A binder for this site on a kinase from Acidobacteriota has to cover a largely helical patch of aromatic, leucine and methionine side chains, with arginines and lysines among and around them. The chemical problem is to bury the greasy surface without leaving those charges stranded. This discussion rests on no measured binding data, and every structure and effect in it is a prediction.

Target sequence: MSVVKNRRQQIILAVGLPGSGKSTYFARRRIQPLSSDSLRQWLLDDAHNQDHQKEIFKALRYLLRMRLSLGRKNHYIDATNLTPKERRSYIRLAAKLNCDVQAIYFDVPPEICQKRNLGRKRQVPQYAMQKMREKLVPPSQAEGFIRIRVIK

Starting design, an 89-residue minibinder: MLSYEELLQQLVETFRRMLSLVRQIEDLDDQGEQGSARYRELWRQLIAGLREAQSIRSQMKADFMGDGDEEEFSDEALNDKAFAIIKSQ

This is the structural model for those sequences.
């Protein structure tokens, strides 16, 4: 059962708004994802600094490439990954390196996400949350995912 | 001035150090040591490696890229060459 499963490396994209439960999901499962917020903290000294987005996502993909080279089986990406365009670079990399791509879609109503965000010490600003809500396109199999798991 | 091959070798050496750093960070992640001084130092070194790799690639482009070579000297192409060398060894 467990030993005859897919041997290919898996890139797993977390898709969801701030406050949708991504961090809780990873913490409960003791998963340490490759995180854009962590990279912002290390590169910009501010996990919430949204300047230099191209550099942050370039660095994240670079670190993913390093993990793939080390032969790790599962690679969780904790960025918002809101649009097919943002997700496409991971799908292209997976095709190049003969890996599978999956999505975990945190399909939580935006109103609930915002309520949770307002209850946090560190809040995503309202204008940024609204922009993210407007950009979000649910992941679809047509993009190239072998599996999409929906969490509500 | 370093040759193309010497710069490529520097990129490979930077990537090897970065791979070792990633492995060590993940070992500390598995142990729950994300708050340790060593974990912070490993991350600092990894970020320095990312910046060093960018500097090397920029130098390779400045010194050796000619007209029509833009794809061959893209970050992706140079990284692919370095990873191929690491894989072959």

The binder's first helix lies against target Tyr62, Met66 and Leu70 and reaches Arg67 and Arg72. Its second helix covers target Leu39, Trp42, Leu43, Tyr62 and Leu63. The third pairs acidic residues with target Lys58, Arg65 and Lys96, and adds a phenylalanine beside Met66. Each trial modifies the incumbent, meaning the best design so far, and is compared with it.

Trial 1 changes binder Arg40 to Tyr and Phe83 to Tyr, and predicted binding is greatly reduced. In the incumbent, Arg40 rests against target Trp42, while Phe83 touches target Arg65, Met66 and Ser69. The variant cannot be placed reliably, so its contacts are unknown. An extra hydroxyl at 83 might be hard to accommodate, but the substitution at 40 could equally be responsible.

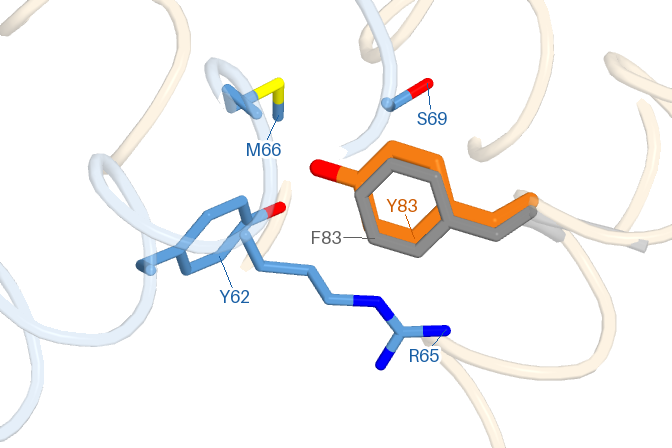
Phe83 to Tyr, overlaid on the earlier design's pose near target Tyr62, Arg65, Met66 and Ser69, with the old side chain gray, the new one orange and target residues blue. The close-ups each come from a single predicted structure, whose polar contacts are dashed; the discussion ignores those that don't recur across predictions.

In trial 2, binder Arg51 to Gln is predicted to be deleterious. The arginine donates a hydrogen bond to the backbone of target Leu43, and with glutamine the binding mode becomes uncertain. Glutamine can also donate hydrogen bonds, but it is shorter and uncharged, so reach or charge may be what matters.

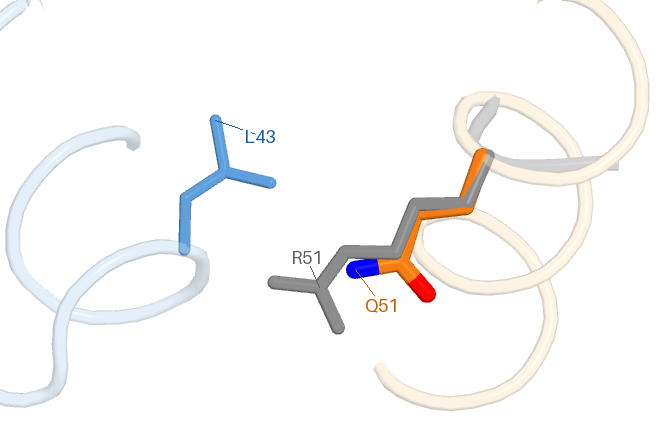
Arg51 to Gln, shown with target Leu43.

Trial 3 combines binder Val22 to Tyr with Phe83 to Lys and ranks far worse. Val22 makes a nonpolar contact with target Leu70, and no dependable arrangement emerges for the variant. Tyrosine could crowd that spot, while lysine trades an aromatic ring for a positive charge next to target Arg65. The two effects cannot be separated.

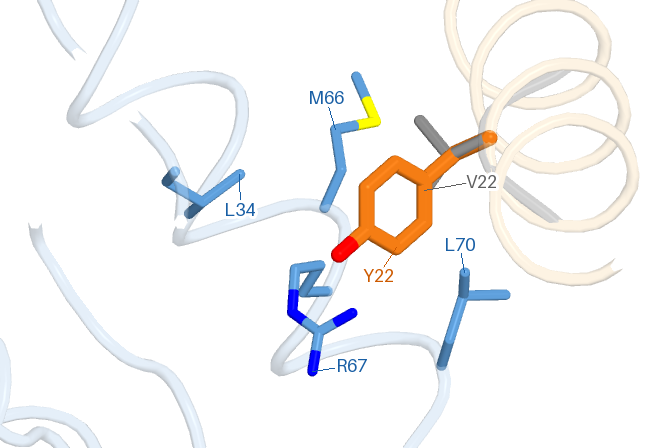
Val22 to Tyr, overlaid on the earlier design's pose with target Leu34, Met66, Arg67 and Leu70.

With binder Trp43 to Phe and Glu76 to Asp, the trial 4 variant is predicted to bind more weakly. Phenylalanine keeps the tryptophan's partners, target Leu39, Trp42 and Leu63, though with a smaller ring. Aspartate, one methylene shorter than glutamate, only grazes target Lys96, and that salt bridge is lost. Elsewhere, binder Leu50 gains target Ala59, but Phe15 leaves target Tyr62 and Ile47 leaves target Trp42. Either the missing ion pair or the altered packing could account for the decline.

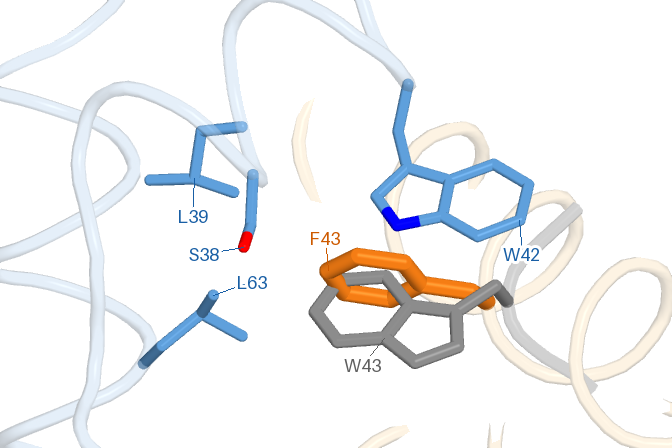
Trp43 to Phe beside target Ser38, Leu39, Trp42 and Leu63.

Trial 5 changes binder Phe83 to Gln alone, and the modelled interface deteriorates sharply. Without the ring that covers target Arg65, Met66 and Ser69, the binder has no well-defined placement. A flat, nonpolar face probably suits the methionine and the arginine's hydrocarbon stem better than an amide does. Position 83 may therefore have contributed in trials 1 and 3 as well.

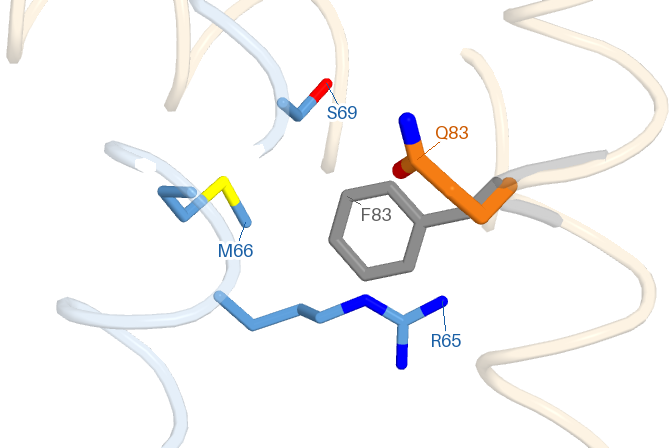
Phe83 to Gln, overlaid on the earlier design's pose with target Arg65, Met66 and Ser69.

Trial 6, binder Glu26 to Leu, is predicted to bind much more tightly. Glutamate forms salt bridges with target Arg67 and Arg72. Leucine gives these up but stays in contact with both arginines, while binder Asp29 slips away from target Gln32. Arginine has considerable surface that can lie against hydrocarbon, and a carboxylate is costly to strip of water, so this spot plausibly rewards nonpolar cover more than charge pairing. The Leu26 variant becomes the incumbent.

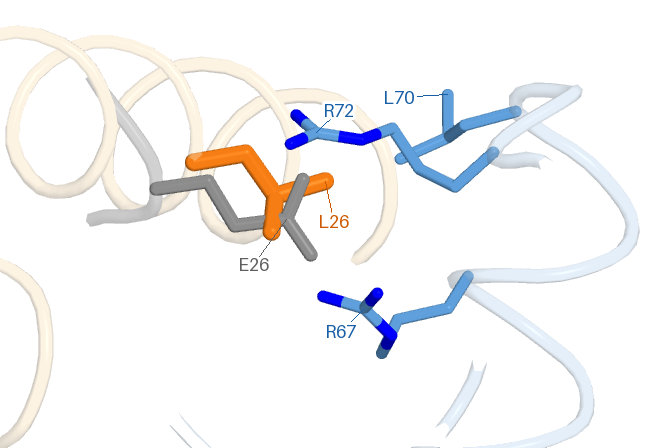
Glu26 to Leu with target Arg67, Leu70 and Arg72.

For trial 7, binder Leu26 to Trp comes with Asp29 to His, and the pair is predicted to be strongly deleterious. Tryptophan retains target Arg67 and Arg72 and extends to Gln32 and Leu34. Histidine hydrogen bonds to target Gln32, which the aspartate scarcely reaches. These added contacts do not explain the result, although a poorly fitting indole or the loss of an acid near a basic patch might.

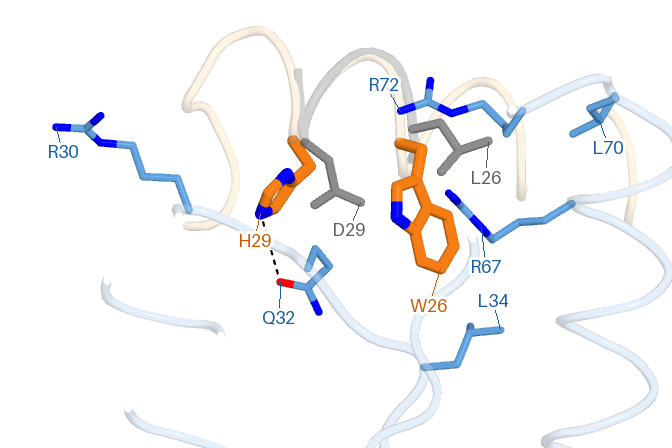
Leu26 to Trp and Asp29 to His among target Arg30, Gln32, Leu34, Arg67, Leu70 and Arg72.

Binder Asp30 to Glu, in trial 8, ranks far worse. Both acids form a salt bridge with target Arg72, but the variant loses the distant hydrogen bond from binder Arg57 to target Tyr62. The longer side chain may shift how the binder sits, though the contacts hardly account for so large an effect.

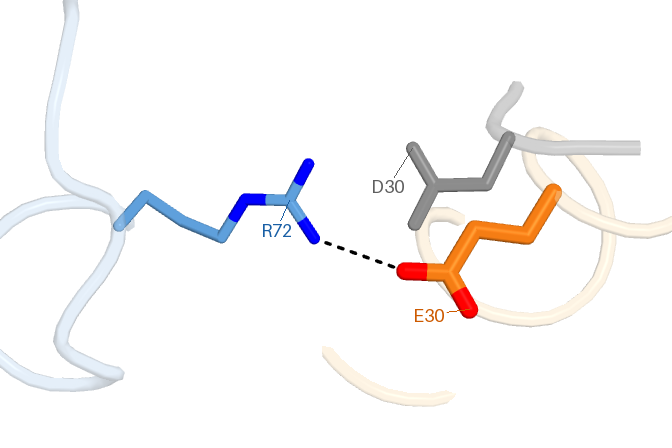
Asp30 to Glu next to target Arg72.

Trial 9 changes binder Arg23 to Met, and predicted binding is steeply reduced. Arg23 lies against target Leu70, a contact that methionine would seem able to supply, yet the variant's position on the target is unresolved. Perhaps the charged head helps organize the binder's own helix. The contact alone offers no explanation.

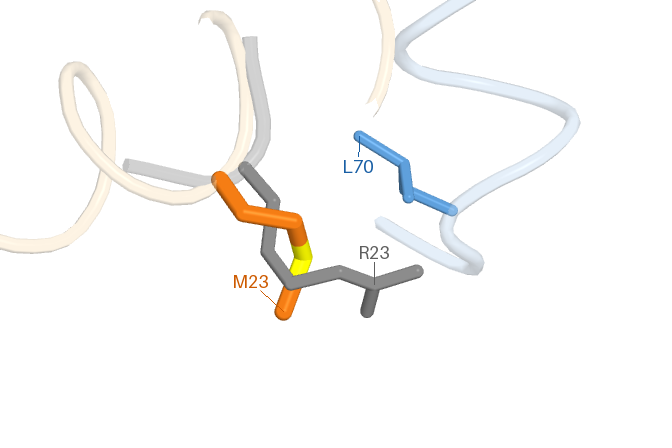
Arg23 to Met, shown with target Leu70.

In trial 10, binder Leu50 to Asn and Arg51 to Leu together make the modelled interface deteriorate badly. Asparagine keeps only a marginal contact with target Tyr62, which Leu50 covers. Leucine at 51 cannot make the arginine's hydrogen bond to the target Leu43 backbone and finds no lasting partner. Both losses are plausible causes.

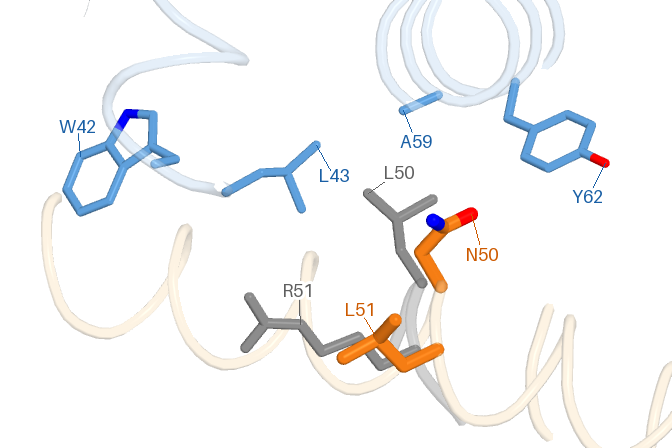
Leu50 to Asn and Arg51 to Leu near target Trp42, Leu43, Ala59 and Tyr62.

Trial 11 changes only binder Leu50 to Ser, and the variant is predicted to bind far more weakly. Serine still touches target Tyr62, but the surrounding contacts rearrange. Binder Leu46 loses target Leu63 and Ile47 loses target Trp42, while binder Val22 and Tyr39 pick up those respective partners. Taken with trial 10, this suggests that position 50 needs nonpolar bulk to seat the second helix.

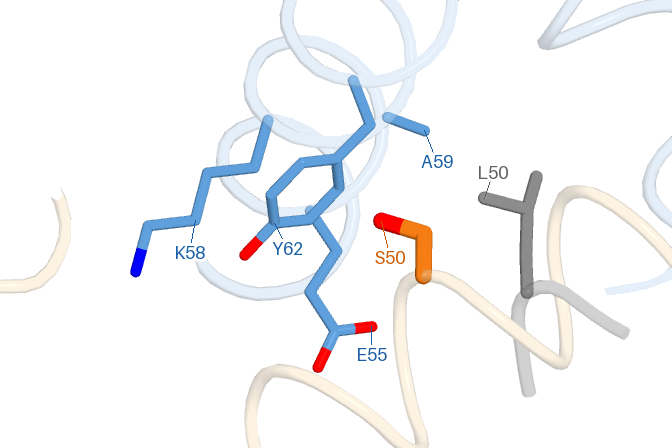
Leu50 to Ser with target Glu55, Lys58, Ala59 and Tyr62.

Trial 12 pairs binder Val22 to Asn with Leu78 to Ile, and predicted binding is improved. In the incumbent, Val22 touches target Met66 and Leu70. Asparagine instead lies against target Arg67 and hydrogen bonds to it, perhaps supplying a polar partner that the arginine has lacked since trial 6. Binder Asp29 also regains target Gln32, and Leu50 adds target Leu63. Neither residue at 78 contacts the target consistently, so Asn22 is the likelier cause, but an indirect effect of Ile78 remains possible. Both substitutions pass into the new incumbent.

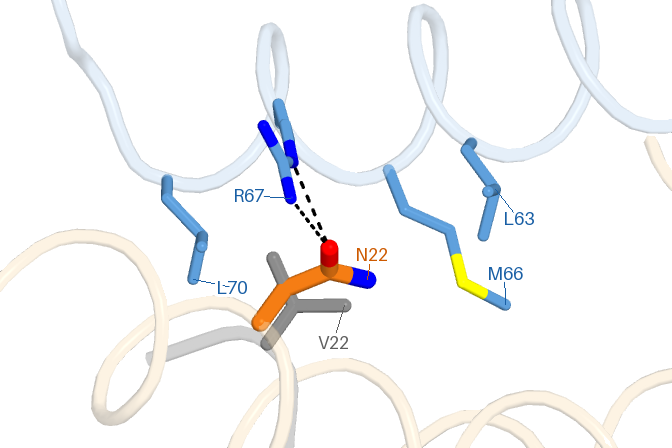
Val22 to Asn among target Leu63, Met66, Arg67 and Leu70.

Binder Gln34 to His, in trial 13, is predicted to be roughly neutral. This loop residue exchanges a hydrogen bond to target Gln32 for simple contact with it. Water probably competes for such a peripheral bond, which would limit its value. The incumbent keeps Gln34.

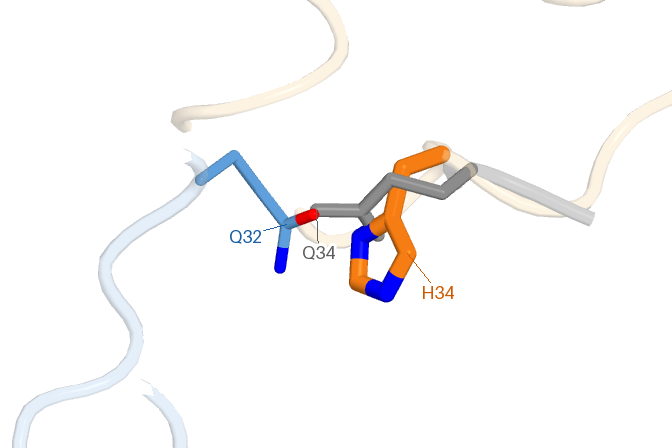
Gln34 to His beside target Gln32.

Trial 14 changes binder Leu46 to Phe and ranks much worse. Leucine contacts target Leu63, and phenylalanine reaches Met66 as well, but binder Leu50 loses its contact with Leu63. The larger, rigid ring likely disturbs a patch that is already well filled.

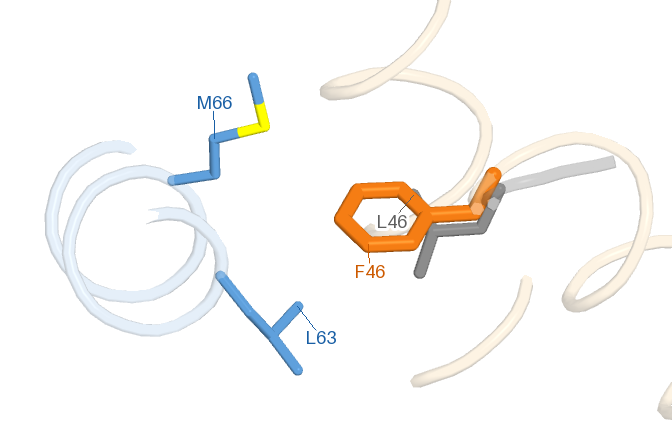
Leu46 to Phe with target Leu63 and Met66.

With binder Asn79 to Tyr in trial 15, predicted binding is essentially unchanged. Tyrosine settles against target Tyr62, which asparagine only brushes, while binder Phe15, Leu50 and Ala53 all lose contact with that ring. The new contact appears to replace existing packing with no net gain, and the incumbent stays.

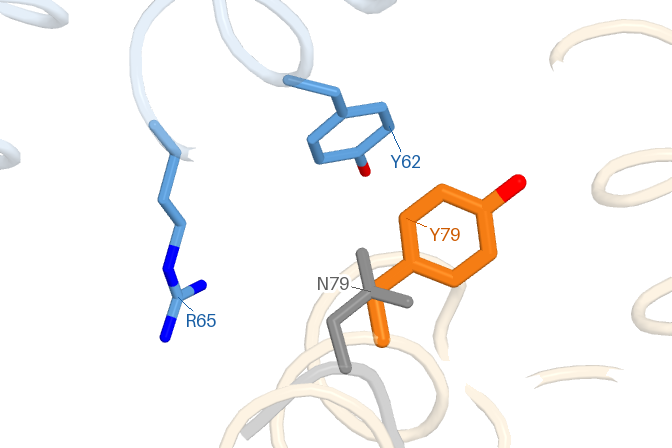
Asn79 to Tyr near target Tyr62 and Arg65.

The best design overall is the trial 12 variant, which carries Glu26 to Leu, Val22 to Asn and Leu78 to Ile. It ranks far better than the starting design, and its interface is predicted with confidence.

Final sequence: MLSYEELLQQLVETFRRMLSLNRQILDLDDQGEQGSARYRELWRQLIAGLREAQSIRSQMKADFMGDGDEEEFSDEAINDKAFAIIKSQ

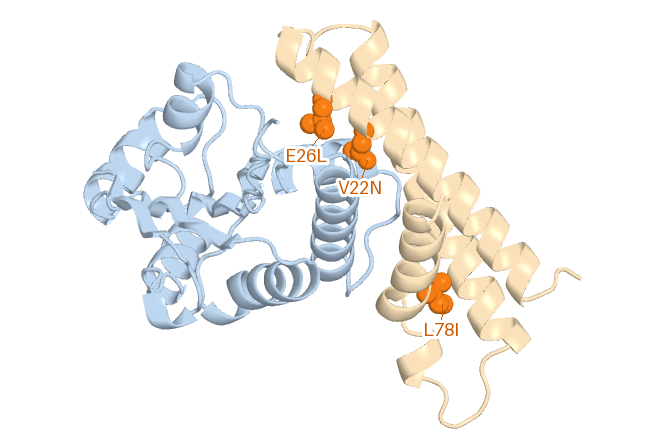
The final complex, with the target pale blue, the binder pale orange and side chains that differ from the start as orange spheres.

For this target, the predictions favor close-fitting nonpolar cover over the central patch. Binder Phe83 lies against target Arg65 and Met66, and leucines at 46 and 50 meet target Leu63, with Leu50 also covering Ala59 and Tyr62. Binder Phe15, Met18, Leu19, Trp43 and Ile47 complete this surface, though none is tested alone. Beside target Arg67 and Arg72, the preferred arrangement is leucine at binder position 26, probably a small amide at 22, and aspartate at 30, which joins Asp27 in pairing with Arg72.

The predictions also favor retaining binder Arg23 against target Leu70, and Arg51, which pairs with target Asp46 in the final model. Binder Asp75, Glu76 and Asp80 supply the acids for target Lys58, Arg65 and Lys96, while positions 34 and 79 tolerate the alternatives tried. The things to avoid are polar replacements at 50 or 83, a bulkier ring at 46, a longer acid at 30, and the assumption that an added contact or a salt bridge necessarily improves predicted binding.